Nanobody substitutions at a mixed surface of a DUF4258 protein

The target, a DUF4258 domain-containing protein from Caldilineaceae, presents a chemically mixed site. A helix carries histidine and arginine side chains, while the neighbouring strands and loops interleave glutamates with methionine, valine and phenylalanine. A binder has to cover the greasy patches while leaving the nearby charges with either water or a partner. Computation, not experiment, lies behind every structure and outcome described here.

Target sequence: MTVKFTLHASRRMVQRRVSEQVVLDTIDSPDDIVIGEMGESIAIRRHLRDEIRVVYEENPDGVYVVFTVIRTRISEQGDD

Starting nanobody: QVQLQESGGGLVQAGGSLRLSCAASGRISSIFAMGWFRQAPGKEREFVAAIFLIFGSTKYVDSVKGRFTISRDNSKNTVYLEMNSLKPEDTAVYYCGALVFNDGTRSPEDISTYWGQGTQVTVSS

Modelled complex:
């Protein structure tokens, strides 16, 4: 798997303490995939009390481009 | 902030062609994807096509593959939708959209979506 990160994604990964391995795991083994408004893929993986969202695309050559990485704590409301 | 202006809509007979344009202005350096949606009367808005500006990859809804082509100019601030072999079921208002990075240190959101006003495409049988 070849993955490239935009400058924006790299900054958010540092800011949100999300490693490259966590991003790769989320793309490779997501709990869910949703499609964004322009057809971008959003891989979603829950880990303990956190939700990781990776916004990406895959080109026909199998190269992944990660646009951003979102990390949120799953709240009490989110457990319902 | 980004502003989007569509043009090129109109009335065309079935089998005909149209070219839609979408010009972006404002903070255009943060745009990373642009695309087209359409909405027919009484129906929900449908994704049509998108182009991702970093690598130039494109996406299409199945019903338009082979008939529609999305492209951009070299300045990356205008995208086009070439529509060929038009069918009456392609009749809709076509909206341009853009995905924009929110790079500000105080912005909690990563991506914003901006929309144009829409342009009418009518395909007569």
């Amino acid at each position: 798997m070849t993955v490239k990160f935009t400058l924006h994604a790299s900054r958010r990964m540092v800011q949100r303490r999300v490693s490259e391995q966590v991003v790769l795991d989320t793309i490779d083994s997501p709990d869910d995939i949703v499609i964004g408004e322009m057809g971008e893929s959003i891989a979603i993986r829950r880990h303990l009390r956190d939700e990781i969202r990776v916004v990406y695309e895959e080109n026909p050559d199998g190269v992944y481009v990660v646009f951003t990485v979102i990390r949120t704590r799953i709240s009490e409301q989110g457990d319902d | 902030q980004v502003q989007l202006q569509e043009s090129g809509g109109g009335l065309v007979q079935a089998g005909g062609s149209l070219r839609l344009s979408c010009a972006a202005s404002g903070r255009i350096s943060s745009i990373f994807a642009m695309g087209w949606f359409r909405q027919a009367p009484g129906k929900e808005r449908e994704f049509v096509a998108a182009i991702f500006l970093i690598f130039g990859s494109t996406k299409y809804v199945d019903s338009v593959k082979g008939r529609f082509t999305i492209s951009r100019d070299n300045s990356k601030n205008t995208v086009y939708l070439e529509m060929n072999s038009l069918k009456p079921e392609d009749t809709a208002v076509y909206y341009c959209g853009a995905l924009v990075f929110n790079d500000g240190t105080r912005s909690p959101e990563d991506i914003s979506t901006y929309w144009g006003q829409g342009t009418q495409v009518t395909v007569s049988s």

Both chains are numbered sequentially, without an antibody numbering scheme. In the starting model, binder F37, F47, A50 and L99 gather around target M38, and binder F32, F52, I54 and F101 around target F67. Binder D110, in CDR3, forms salt bridges with target R12 and R16. This design is the first lead, and each round modifies the current lead and is compared with it.

Round 1, F32P/G104R, scores about level with the current lead, which stays. In CDR1, proline rests against target F67 as phenylalanine did. In CDR3, G104 only grazed target R12, and the arginine finds no lasting partner. An aromatic ring at binder position 32 appears dispensable, at least in this combination.

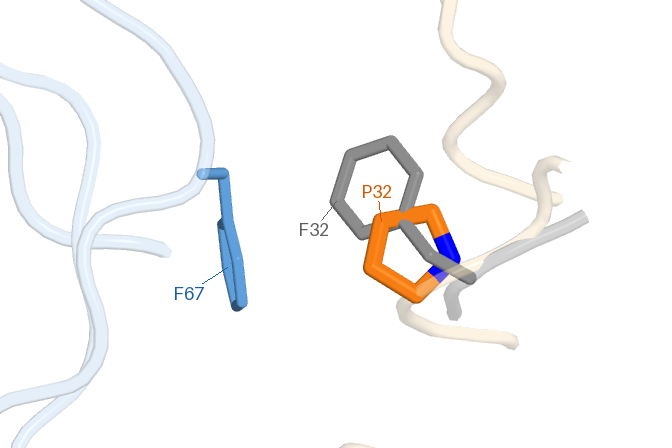
F32P beside target F67, with the old side chain in gray, the new one in orange and target residues in blue. Throughout, dashed lines are the polar contacts of just the one model drawn; a bond that most other predictions lack is treated as absent in the text.

Round 2, S57T/F101L, scores above the current lead and replaces it. In CDR2, threonine keeps the serine's hydrogen bond to target E57 and adds nonpolar contact, plausibly through its extra methyl group. In CDR3, leucine still meets target H8 and F67 but gives up target T6. Either substitution could account for the gain.

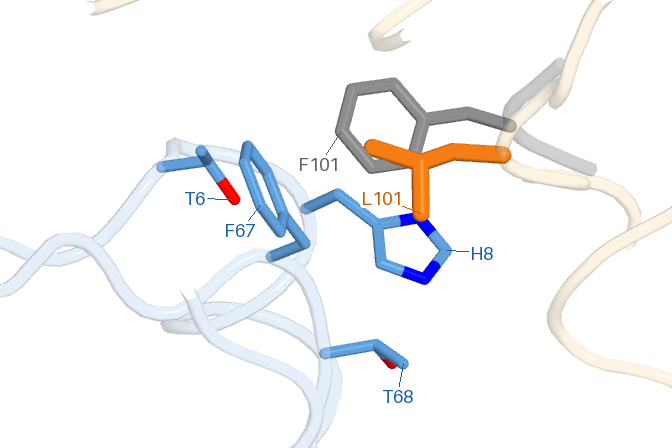
F101L with target T6, H8, F67 and T68.

In round 3, F52Y/L101I scores far below the current lead. The CDR2 tyrosine retains contact with target E40, E57 and F67 and adds hydrogen bonds to the backbone of target M38, G39 and E40. Isoleucine, which branches closer to the backbone than leucine, keeps target H8 but loses F67. The new bonds may not repay the cost of burying a hydroxyl, or the lost packing may dominate.

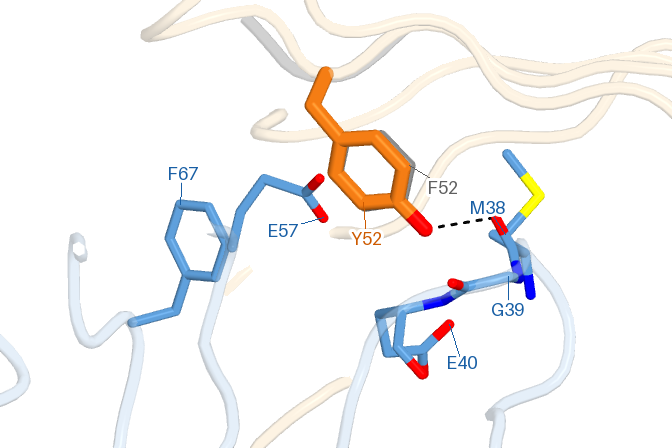
F52Y with target M38, G39, E40, E57 and F67.

Round 4 brings T57R/D103L and scores far below the current lead. Arginine lies against target E57 without forming a salt bridge, and the threonine's hydrogen bond is gone. In CDR3, leucine likewise trades the aspartate's hydrogen bond to target H8 for simple contact. Losing these polar pairings is a likely cause.

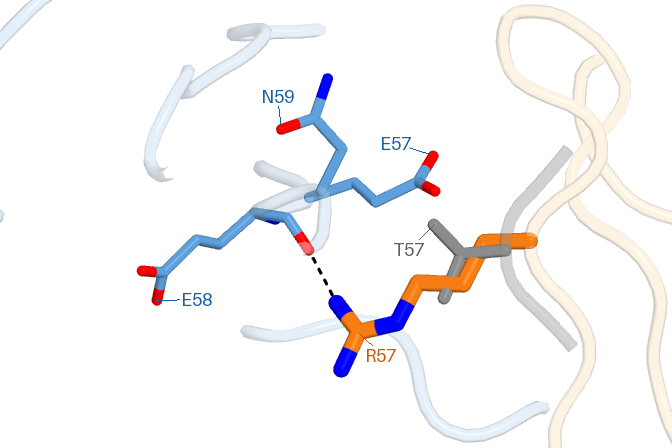
T57R with target E57, E58 and N59.

M34L/I54P, in round 5, scores below the current lead. CDR1 position 34 only brushes target M38 with either side chain. The clearer change is in CDR2, where I54 covered target V65 and F67 and proline holds no consistent contact. Proline probably lacks the reach, and may also bend the loop.

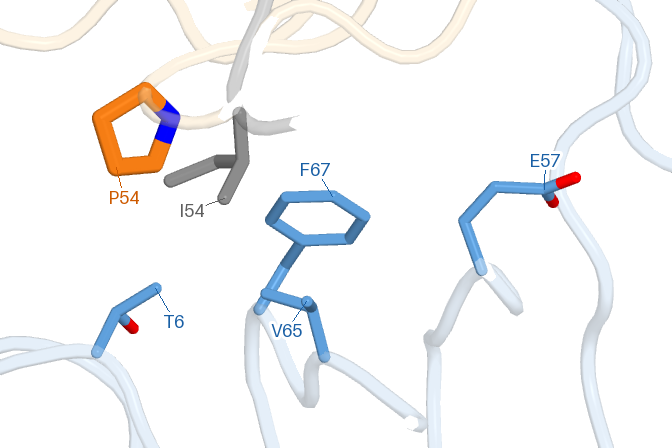
I54P with target T6, E57, V65 and F67.

With I54L/L101S, round 6 scores far below the current lead. Leucine at binder 54 retains target V65, and serine at binder 101 retains target H8, but both let go of target F67. Uncovering that ring from both CDR2 and CDR3 plausibly costs hydrophobic burial.

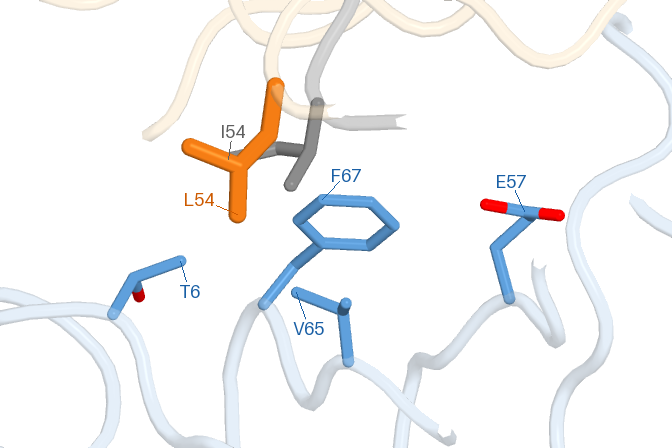
I54L with target T6, E57, V65 and F67.

Round 7, F32I/L101R, scores far below the current lead. Isoleucine preserves the CDR1 contact with target F67, whereas arginine touches only target H8. A long cation seems a poor replacement for leucine between a histidine and a phenylalanine, although the isoleucine may share the blame.

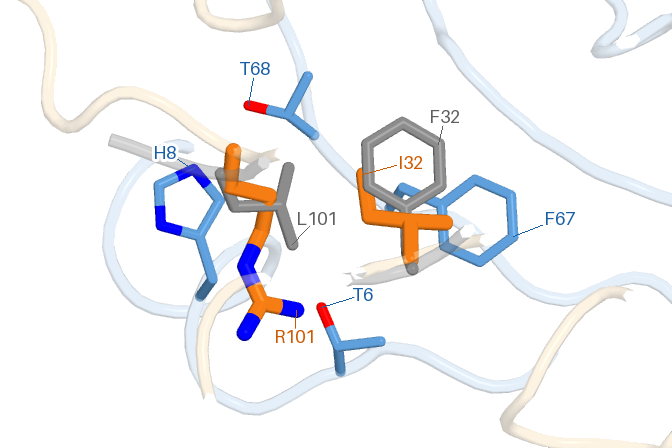
L101R and F32I with target T6, H8, F67 and T68.

Round 8, F55G/D110E, scores above the current lead and is carried forward. Glutamate keeps the aspartate's salt bridges to target R12 and R16 and its hydrogen bond to target T68, and the longer side chain now also bonds to target H8. Glycine surrenders the broad contact that binder F55 made from target E57 to V65, while nearby binder T57 gains a hydrogen bond to the backbone of target E58. Extra reach in CDR3 or a closer fit of CDR2 could explain the gain. It comes even though binder I54 and L101 slip off target F67, so those contacts alone do not decide an outcome.

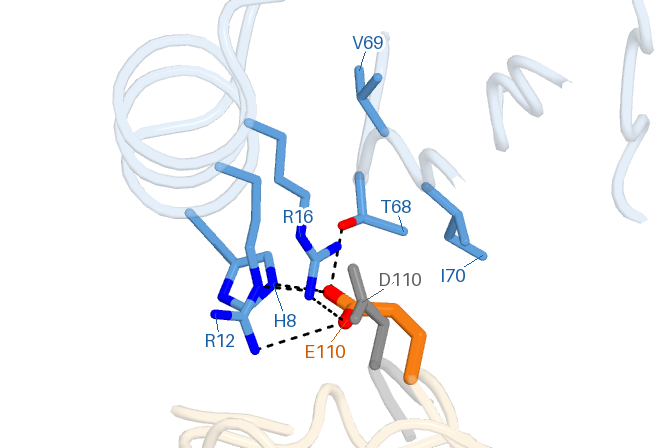
D110E with target H8, R12, R16, T68, V69 and I70.

In round 9, A50L/N102W scores far below the current lead. Leucine in CDR2 meets target M38 as alanine did, and tryptophan in CDR3 keeps the backbone hydrogen bond to target R12. Neither larger residue finds a new partner, and binder K59 loses its salt bridge to target E57. Crowding is possible, but the contacts do not clearly explain so large a drop.

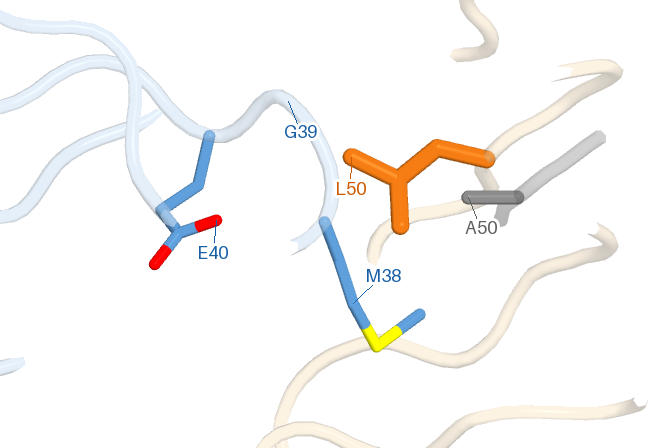
A50L with target M38, G39 and E40.

G35L/D103W, in round 10, scores far below the current lead. Both positions had been only marginally in contact. Now leucine in CDR1 presses on target M38, and tryptophan spreads over target L7, H8 and R11, with a backbone bond to R12. Binder F47 and A50 lose target M38, however, which suggests that added bulk displaces an existing fit.

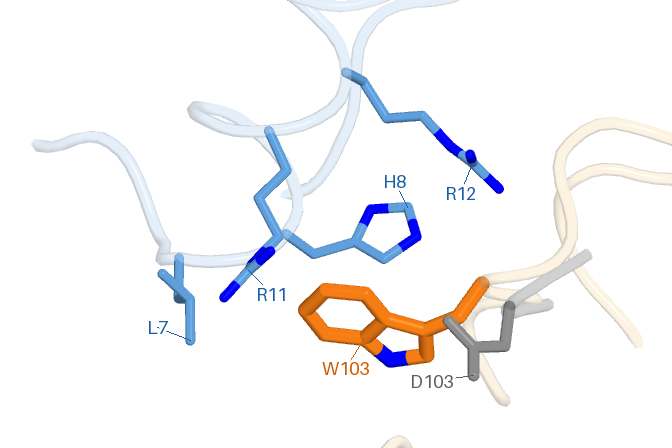
D103W with target L7, H8, R11 and R12.

Round 11, A50W/E110W, scores far below the current lead. The model cannot place the binder with confidence, so there are no new contacts to read. Chemically, one tryptophan puts a large ring where alanine met target M38, and the other removes the carboxylate that paired with target R12 and R16. Either could be disruptive.

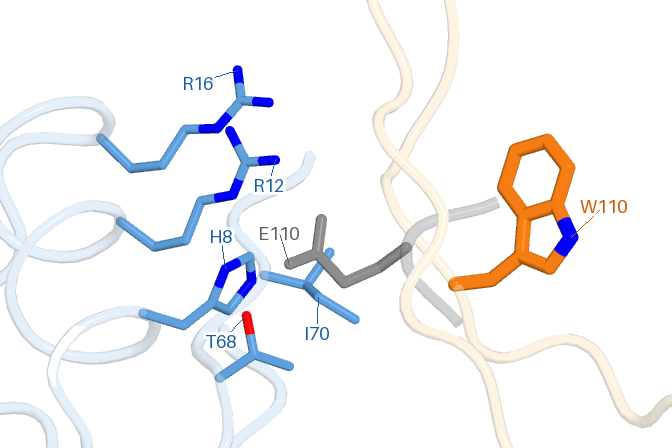
E110W with target H8, R12, R16, T68 and I70.

With F32L/N102K, round 12 scores far below the current lead. Leucine keeps target F67 but loses the phenylalanine's contact with target V55. Lysine preserves the backbone bond to target R12, while bringing positive charge toward an arginine-rich helix. Repulsion is conceivable, but the modest contact changes leave the size of the loss unexplained.

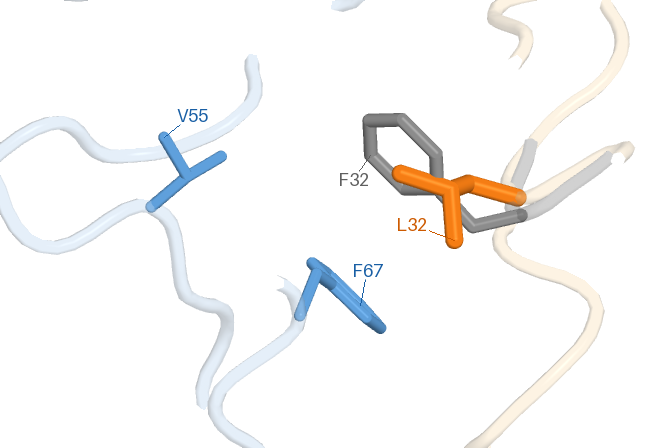
F32L with target V55 and F67.

Round 13, I54V/I111P, scores below the current lead. Valine maintains the isoleucine's contacts with target T6 and V65, whereas proline in CDR3 largely withdraws from target V55. The salt bridges to target R12 and R16 pass from binder E110 to binder E109, and E110 loses its bond to target H8. This suggests that proline shifts the loop into a less favorable arrangement.

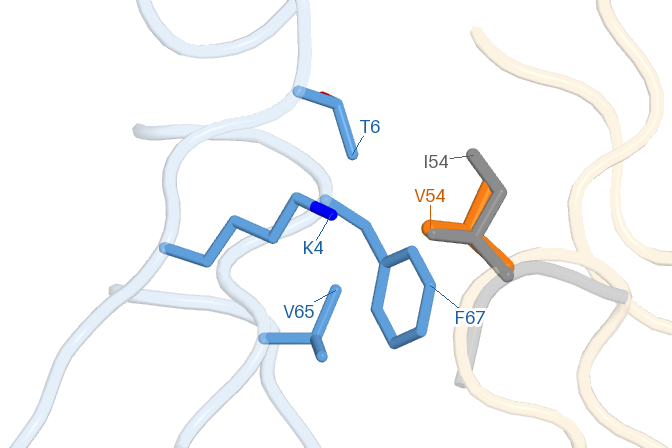
I54V with target K4, T6, V65 and F67.

In round 14, A50S/F52R scores far below the current lead. Both new side chains hydrogen-bond to the backbone of target M38. Arginine also forms a salt bridge with target E57, while binder K59 loses its own, so the charge pairing merely changes hands. Placing polar groups beside target M38 and F67 probably costs more in desolvation than the bonds return.

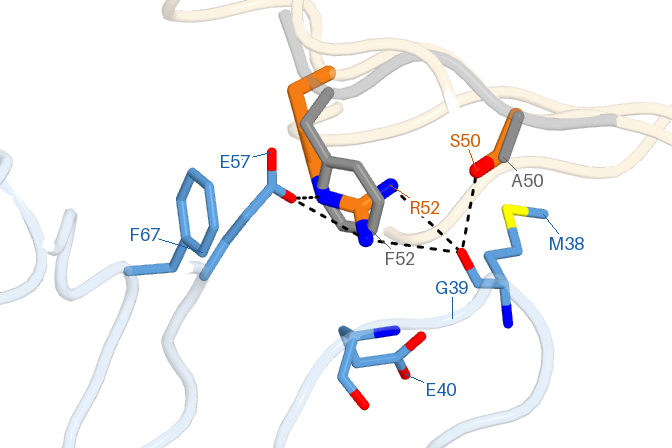
F52R and A50S with target M38, G39, E40, E57 and F67.

F32W/L101N, in round 15, scores far below the current lead. Tryptophan keeps target F67, leaves V55 and extends to target H8 and T68, the residues that binder L101 had covered. Asparagine scarcely reaches H8, and binder N102 loses its backbone bond to target R12. The larger ring apparently cannot stand in for the leucine, and may itself push CDR3 aside.

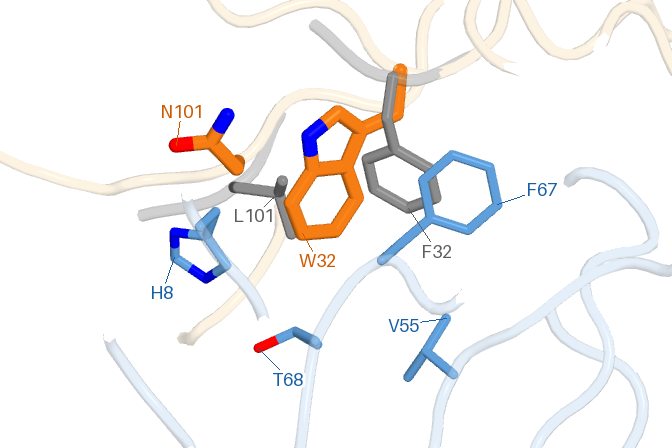
F32W and L101N with target H8, V55, F67 and T68.

Round 16, F52H/E110D, scores below the current lead. Histidine hydrogen-bonds to target E57 and the backbone of M38 but loses target F67. Aspartate retains the salt bridges to target R12 and R16, yet falls short of target H8. This fits a preference for phenylalanine at binder 52 and the longer acid at 110, without separating the two.

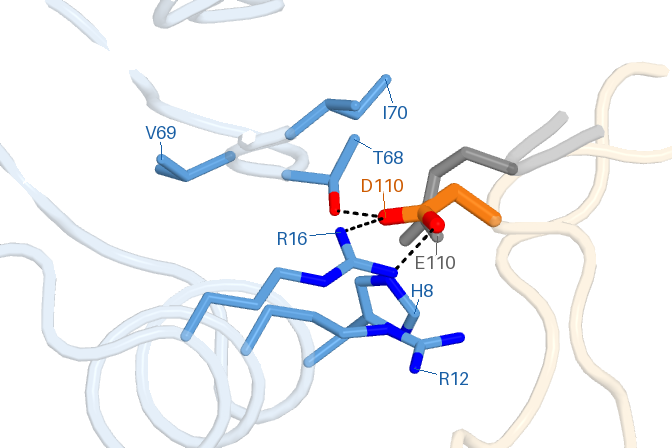
E110D with target H8, R12, R16, T68, V69 and I70.

Round 17, A33V/T105L, scores above the current lead and takes its place. In CDR1, valine settles against target M38, which alanine only skimmed. In CDR3, leucine lies along target Q15, where threonine had no stable contact. Binder I54 also regains target F67, and binder G55 forms a backbone bond to target E57, though binder K59 loses its salt bridge there. Both substitutions plausibly fill spare room with nonpolar surface.

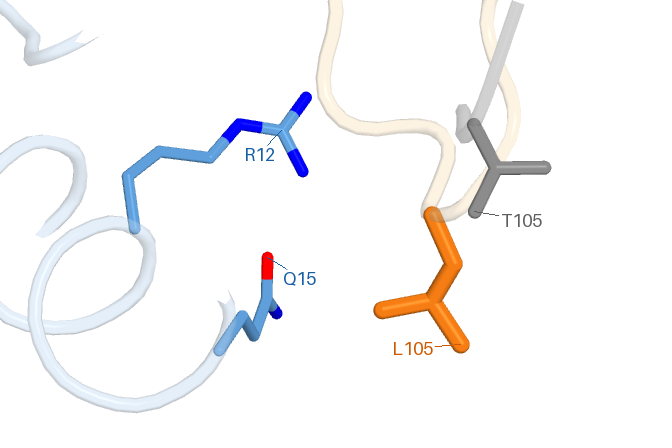
T105L with target R12 and Q15.

In round 18, F32N/G55D scores far below the current lead. Asparagine still touches target F67, but offers it a polar amide. Aspartate gains a hydrogen bond to target N59 while placing its negative charge near target E57. The backbone bonds that binder G55 and T57 made to target E57 and E58 disappear, consistent with repulsion prying CDR2 away.

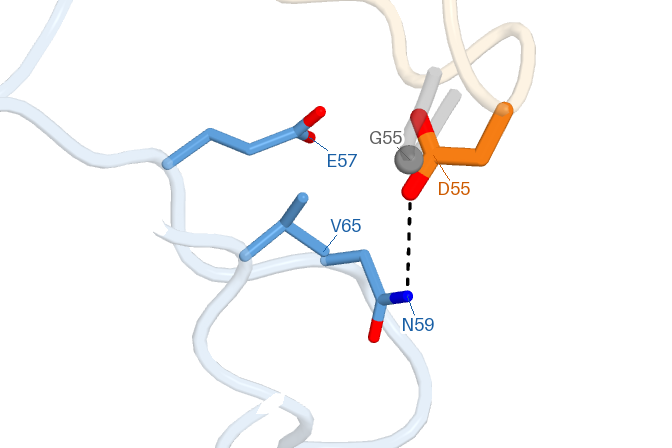
G55D with target E57, N59 and V65.

E110W/I111E, in round 19, scores far below the current lead. Tryptophan loses the glutamate's whole network with target H8, R12, R16, T68 and I70 and settles on nothing else. The new glutamate at binder 111 gives up target V55 and sits near the negative charge of target E40. An acid moved one position along appears to exchange attraction for repulsion.

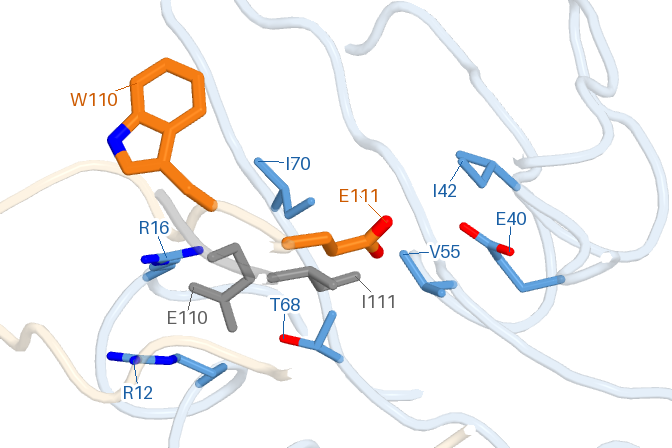
E110W and I111E with target R12, R16, E40, I42, V55, T68 and I70.

The best design overall comes from round 17 and carries A33V/F55G/S57T/F101L/T105L/D110E. It scores far above the starting nanobody, and its interface is predicted with confidence.

Final sequence: QVQLQESGGGLVQAGGSLRLSCAASGRISSIFVMGWFRQAPGKEREFVAAIFLIGGTTKYVDSVKGRFTISRDNSKNTVYLEMNSLKPEDTAVYYCGALVLNDGLRSPEEISTYWGQGTQVTVSS

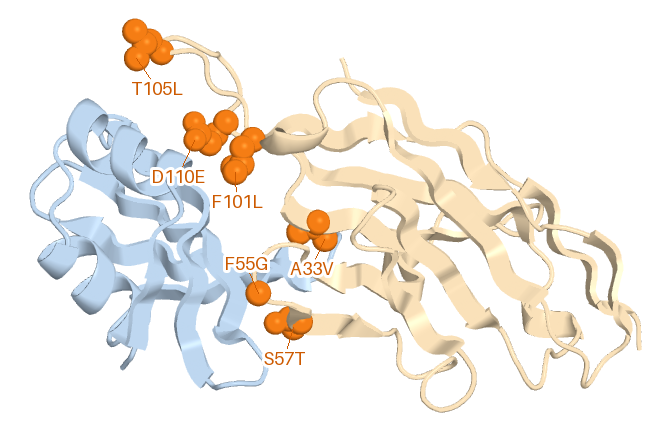
The whole final complex, with the target in pale blue, the binder in pale orange and side chains that differ from the start as orange spheres.

Because substitutions come in pairs, the preferences at single positions remain inferences. Around target M38, the predictions favor a close nonpolar enclosure from binder V33, F37, F47, A50 and L99, with positions 35 and 50 kept small. Around target F67, they favor F52, I54 and L101, supported by F32, where proline also appears tolerated. Every design that replaces F52 with a more polar residue, or changes I54 or L101, scores below its lead. Along target E57 and E58, they favor glycine at binder 55 and threonine at 57, which together supply backbone and side-chain hydrogen bonds.

At the target helix, the predictions favor glutamate at binder 110, long enough to join target H8 to its network with R12, R16 and T68. Binder D103 adds a hydrogen bond to target H8, binder N102 and G104 bond to target R12 through their backbones, and binder L105 and I111 cover target Q15 and V55. The predictions disfavor bulk that crowds target M38, acids beside target E40 or E57, proline at binder 54 or 111, and extra hydrogen bonds bought by making the hydrophobic core polar.